# Nanobody variants against a bacterial pyrimidine/purine nucleoside phosphorylase

Target, pyrimidine/purine nucleoside phosphorylase: MSQFTNVAITKEANIYFDGNVTSRSVHFADGTKKTLGIMLPGDYEFNTGAKELMEILSGDLEIQLVGEEWRKISAGESFEVPANSSFKLKIYKITDYCCSFLG

Starting nanobody, numbered sequentially along the chain: QVQLVETGGGLVQPGGSLRLSCTASGFTLSDYSMNWVRQAPGKGLEWLSGIDGVNGGTYYVDSVKGRFTISRDNAKNTLYLQMNSLQPDDTAVYFCARARPGRHFSLPGIDYWGQGTQVTVSS

All structures and binding effects described here were predicted by computation, and none was measured.

## G57S

G57S was predicted to impair binding severely relative to the starting nanobody, which remained the baseline. Binder G57, in CDR2, had lain lightly against target N47, T48 and G49, but with serine the nanobody could not be placed reliably. Even a small side chain may have crowded this close approach, or disfavored a backbone conformation accessible to glycine.

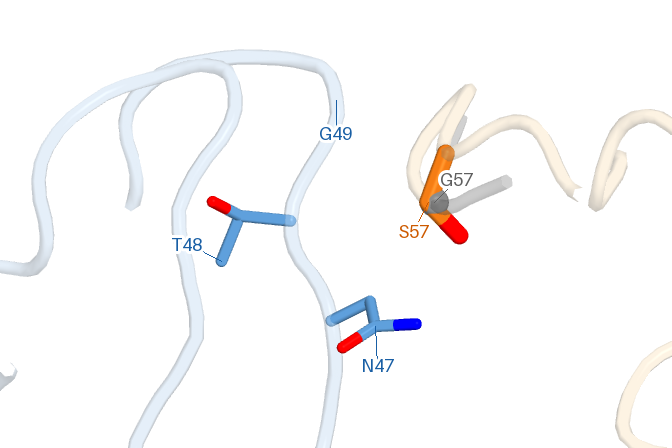
G57S beside target N47, T48 and G49, with the old residue gray, the new one orange and the target's residues blue. Only one of the repeated predictions is pictured each time, with dashes for its possible hydrogen bonds; the text goes by what most predictions agree on, which may be fewer bonds.

## N55I + G56R

The CDR2 pair N55I + G56R came out far behind in the prediction. Binder N55 had hydrogen-bonded to target E52 and the backbone of N47, paired its own backbone with those of G49 and A50, and rested against F101. Binder G56 had only grazed target T48 and G49. The variant gave no dependable complex. Isoleucine lacks asparagine's hydrogen-bonding amide, a plausible cause, although the bulky arginine could also have been responsible.

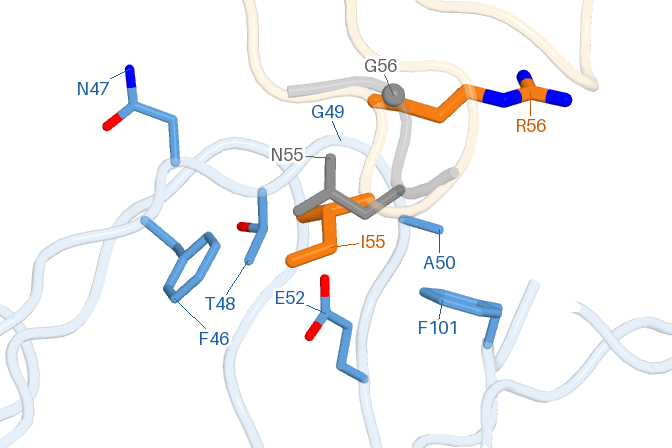
N55I + G56R laid onto the baseline pose, with target F46 to A50, E52 and F101.

## G57F + P101S + G102R

G57F + P101S + G102R was computed to be strongly unfavorable. In CDR3, binder P101 had packed against target E12 and N14 and shared a backbone hydrogen bond with I15, while binder G102 had skimmed target N14 to Y16. No reliable binding mode emerged. Large side chains replaced glycines close to the target in both loops, so crowding was a reasonable inference, though no single mutation could be blamed.

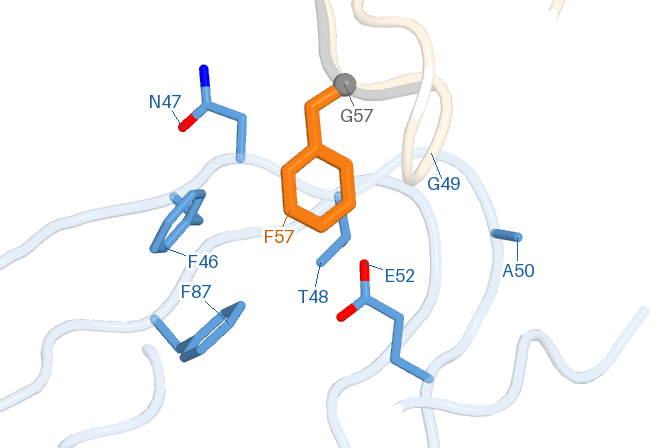
G57F superimposed on the baseline pose, near target F46 to A50, E52 and F87.

## V54Y + N55D + H104Y

With V54Y + N55D + H104Y, predicted binding was greatly reduced. Binder V54 had nestled against target N14 and F101, with its backbone hydrogen-bonded to K33, whereas binder H104 had no persistent partner. The variant's placement was too uncertain to assign new contacts. Tyrosine may have been too large for the valine site, and aspartate would have brought a negative charge beside target E52.

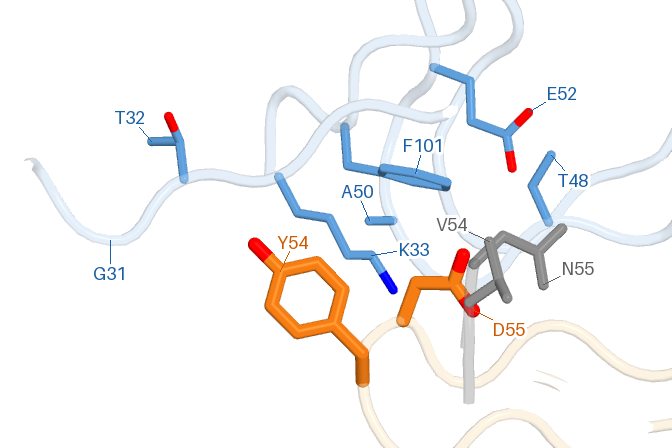
N55D and V54Y with target residues including K33, T48, E52 and F101.

## D31T + T58I + H104W

D31T + T58I + H104W was predicted to improve binding and became the baseline. In CDR1, binder T31 gave up the aspartate's faint contacts with target T10 and H27. Binder I58 kept the backbone hydrogen bond to target N47, and W104, like the histidine, held no steady contact. Binder V54 also stopped packing against target F101. These contacts did not explain the gain, and this comparison could not apportion it.

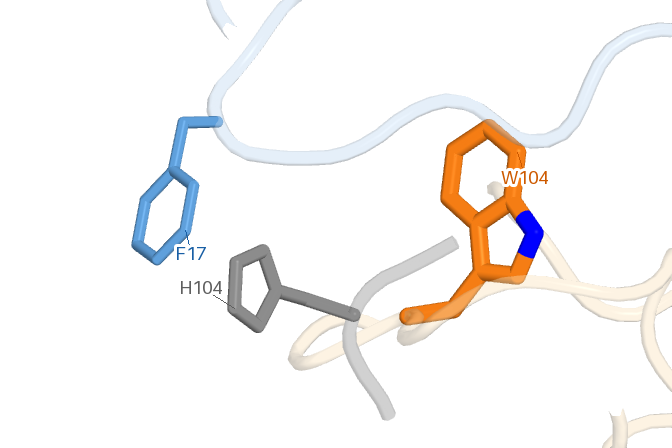
H104W shown with target F17.

## T31D + G53I

T31D + G53I came out behind the new baseline in the prediction and was dropped. Neither threonine nor aspartate at binder position 31 engaged the target steadily, and in CDR2, I53 brushed target K33 just as G53 had. The restored charge or a stiffer loop could have carried a cost, but the contacts revealed no cause.

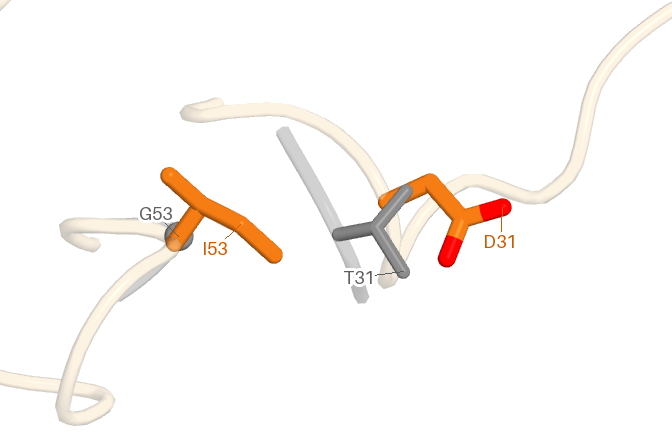
G53I and T31D, with no target residue near enough to draw.

## P101L + W104H

The CDR3 pair P101L + W104H was computed to be favorable, and both mutations were carried forward. In the baseline, binder P101 had made only glancing contact with target N14 and I15, whereas leucine packed against T10 and E12. The restored binder H104 settled against target Y16, where tryptophan had found no lasting partner. Leucine's longer reach and release from proline's backbone constraint may have helped the loop fit, although the two mutations were not separated.

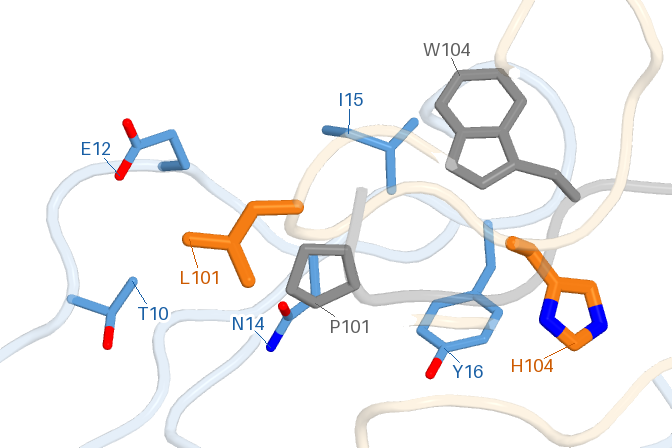
P101L + W104H with target T10, E12, N14, I15 and Y16.

## G102E

G102E alone was predicted to impair binding sharply. Binder G102 had formed a backbone-to-backbone hydrogen bond with target I15, which dwindled to a light touch with glutamate. Neighboring binder R103 shifted its packing from target I15 to Y16. Pairing with a strand demands close, well-aligned backbones, and a side chain here probably disturbed that geometry, consistent with the earlier design containing G102R.

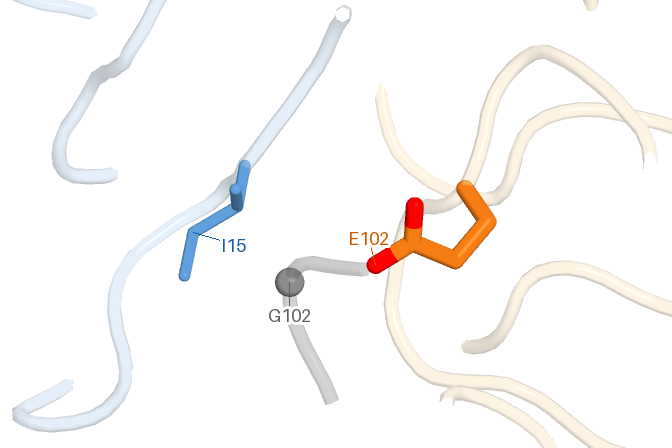
G102E near target I15, with the baseline binder laid onto the new pose.

## G57Q + Y59S

Predicted binding was much reduced by G57Q + Y59S. Binder Q57 reached target F46, but S59 lost the tyrosine's packing and hydrogen bond with target N47 and merely grazed F17 and E45. The nanobody shifted, bringing its I58, H104 and F105 against target N47, I15 and Y16, respectively. Meanwhile, binder N55 lost its hydrogen bonds to the backbones of target N47, G49 and A50. The added packing apparently could not replace that polar network.

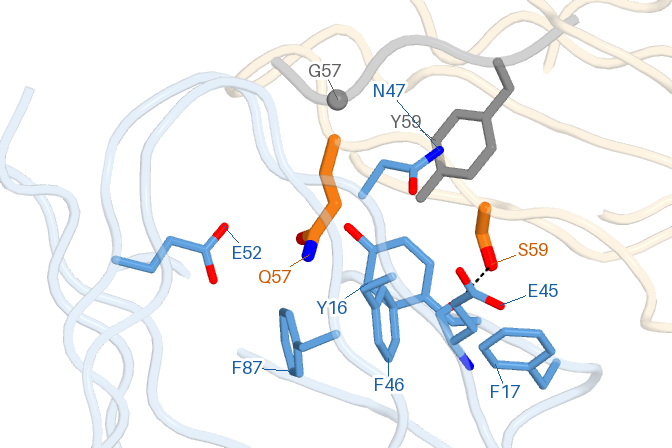
G57Q + Y59S with target residues including F17, E45, F46 and N47.

## I58T

The reversion I58T fell far behind in the prediction, so isoleucine stayed. Both residues hydrogen-bonded to target N47 through their backbone. Elsewhere, binder V54 regained its packing against target F101, while binder L101 lost its packing against target T10. This single mutation showed that I58 mattered in this background, although its direct contacts did not show why. Its larger, nonpolar side chain may have helped set the shape or seating of CDR2.

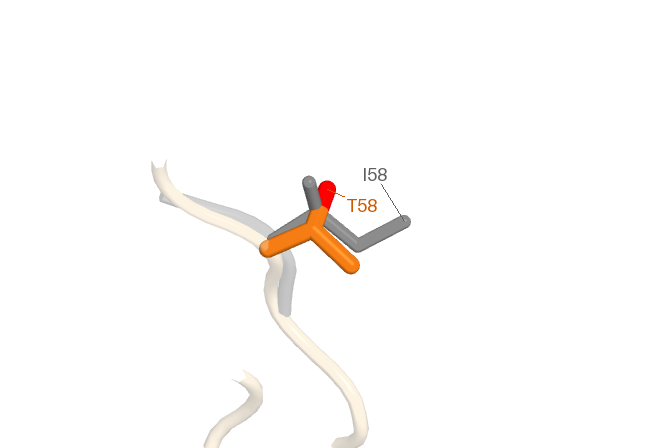
I58T, with no target residue within drawing distance.

## N55F + R103S

N55F + R103S was computed to be highly unfavorable. Phenylalanine could not supply the side-chain hydrogen bonding of binder N55, and serine removed the long side chain of binder R103, which had leaned on target I15. Either loss could have contributed, but the modelled complex was too uncertain to show what the new residues did.

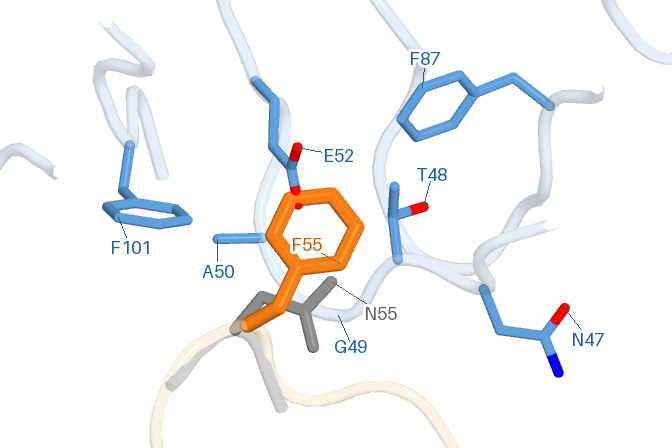
N55F overlaid on the baseline pose, among target N47 to A50, E52, F87 and F101.

## S106E

Predicted binding was improved by S106E, which joined the baseline. Neither serine nor glutamate at this CDR3 position contacted the target consistently, but nearby binder H104 gained a hydrogen bond to the backbone of target I15. The benefit therefore seemed indirect, perhaps arising from a loop conformation that presented the histidine more favorably.

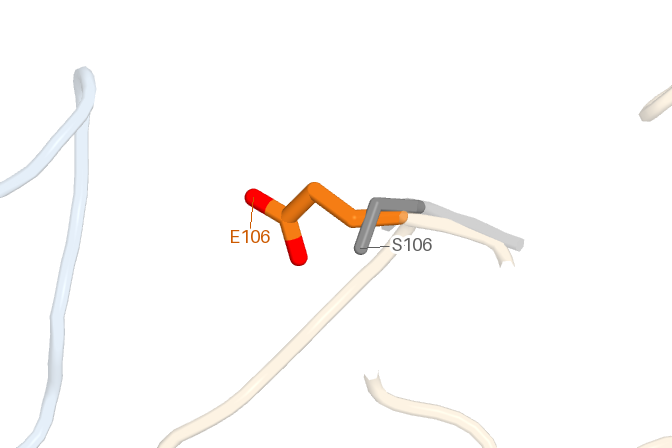
S106E, with no target residue close enough to appear.

## D52T + I58L + Y59L

D52T + I58L + Y59L, all in CDR2, was predicted to impair binding greatly. Binder D52 had packed against and hydrogen-bonded to target Y16, which threonine scarcely reached. Binder L58 added backbone pairing with target N47, while L59 exchanged the tyrosine's N47 contacts for packing against target F17.

Binder K65 gained a salt bridge with target E45, and binder H104 gained packing and a hydrogen bond with target N14. However, binder V54 lost its packing against N14, and binder N55 lost its bonds to the backbones of target N47 and G49. New contacts again seemed a poor exchange for the established CDR2 arrangement.

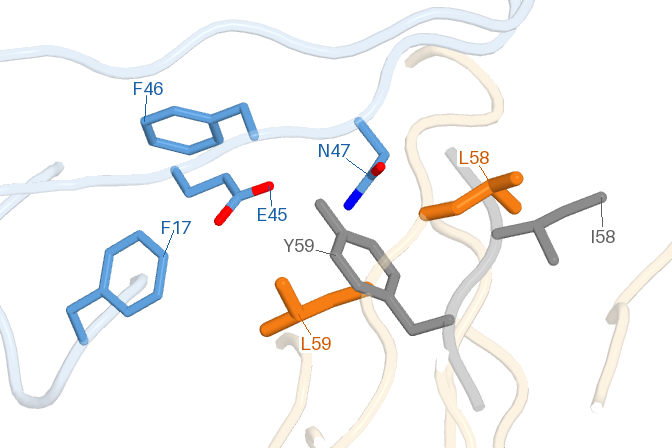
Y59L and I58L with target F17, E45, F46 and N47.

## V54G + A99S + L101P

The prediction put V54G + A99S + L101P far behind the baseline. The mutations removed the binder valine that packed against target N14 and the leucine that covered target T10 and E12. Binder A99, in CDR3, had no regular target contact. No trustworthy pose remained, possibly because both loops lost nonpolar support at once.

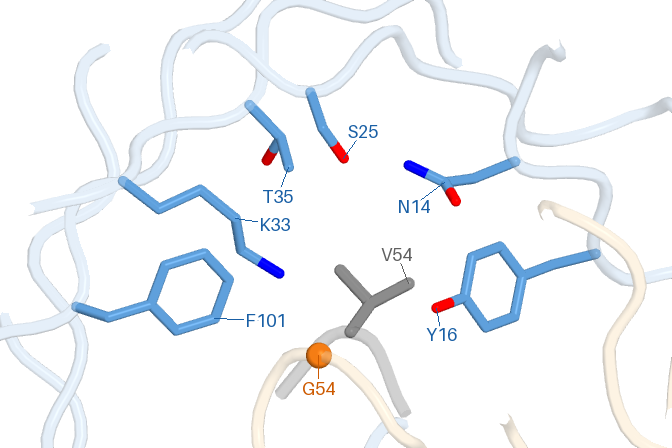
V54G with target N14, Y16, S25, K33, T35 and F101.

## N55K + R103F

N55K + R103F caused a large reduction in predicted binding. Although lysine might in principle pair with target E52, the design had no convincing placement. A long, charged side chain probably could not reproduce the compact hydrogen-bond geometry of binder N55. Replacing binder R103, which had rested on target I15, may also have contributed.

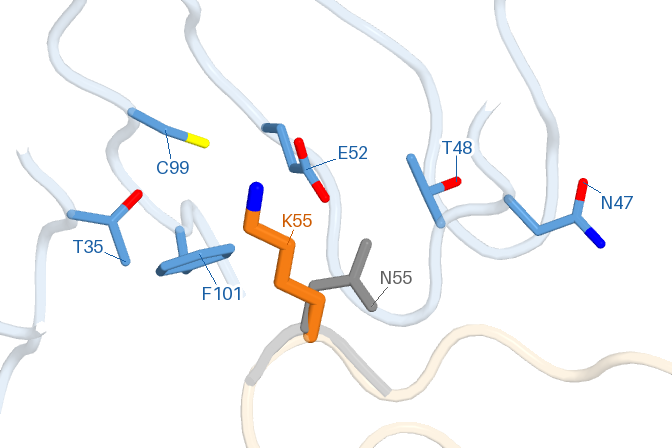
N55K placed on the baseline pose, with target residues including N47, T48, E52 and F101.

## N55H + L101I + G102N

N55H + L101I + G102N was computed to be very unfavorable. It altered the binder's polar network around target N47 and E52, its packing against T10 and E12, and its backbone pairing with I15, leaving no well-defined complex. Histidine is bulkier than asparagine, isoleucine branches closer to the backbone than leucine, and asparagine needs more room than glycine. Any of these shape differences could have mattered.

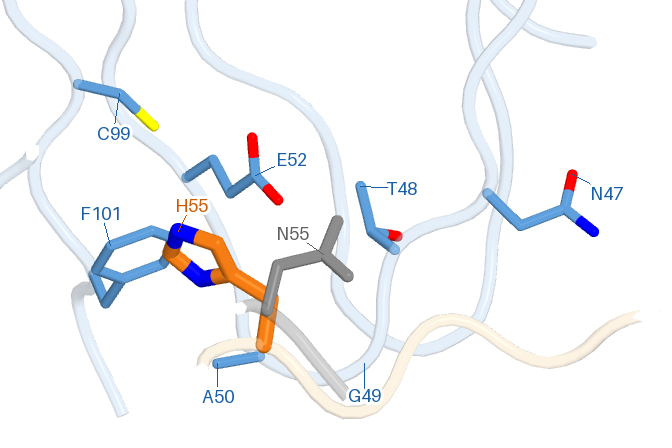
N55H laid onto the baseline pose, beside target N47 to A50, E52, C99 and F101.

## V54G

On its own, V54G was predicted to impair binding severely. Binder V54 had packed against target N14 and hydrogen-bonded through its backbone to K33. Glycine kept neither contact, and the nanobody adopted a different pose. Valine probably both filled space and restrained the loop, since even the backbone interaction disappeared with its side chain.

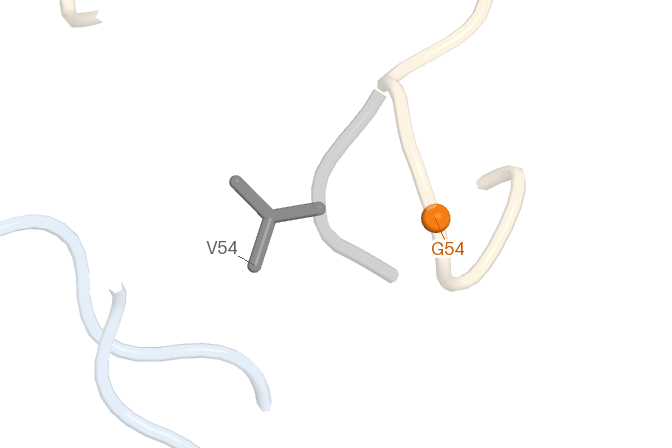
V54G with the baseline binder laid onto the new pose and no target residue near enough to draw.

## D31T + T58I + P101L + S106E

The best design was the baseline established with S106E. It carried these four mutations, came out far ahead of the starting nanobody in the prediction, and had a confidently modelled interface.

Final sequence: QVQLVETGGGLVQPGGSLRLSCTASGFTLSTYSMNWVRQAPGKGLEWLSGIDGVNGGIYYVDSVKGRFTISRDNAKNTLYLQMNSLQPDDTAVYFCARARLGRHFELPGIDYWGQGTQVTVSS

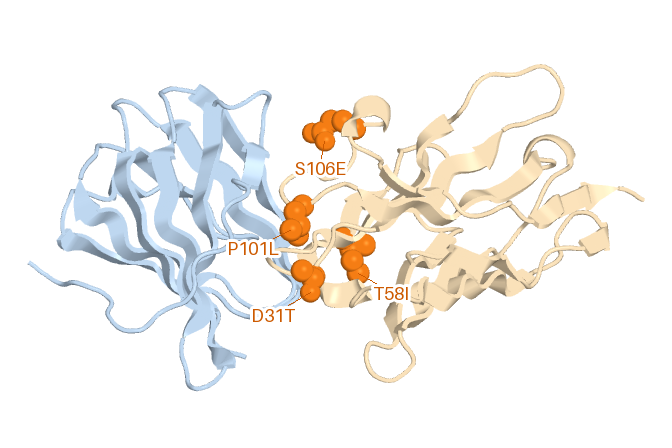
The whole final complex, with the target pale blue, the binder pale orange and the side chains that differ from the start as orange spheres.

## What the predictions favored

The predictions favored a binder that hydrogen-bonded to the target's backbone in two places, around N47 to A50 and at I15, with packing on either side.

In CDR2, the preferred residue at binder position 55 was asparagine, a compact, neutral amide that also reached target E52. Every design replacing it fared far worse, though each carried other mutations too. Single mutations supported medium-sized nonpolar side chains at binder positions 54 and 58, namely valine and isoleucine. Binder D52 and Y59 combined hydrogen bonding with packing against target Y16 and N47, respectively, although neither was changed alone.

In CDR3, the favored arrangement placed binder L101 against target T10 and E12, binder G102 and R103 along target I15, and binder H104 against target I15 and Y16. Glutamate at binder position 106 helped without a steady contact of its own.

The predictions argued against adding side chains at binder G57 or G102, removing the side chain of V54, or trading the hydrogen bonds of N55 for extra packing or a salt bridge elsewhere.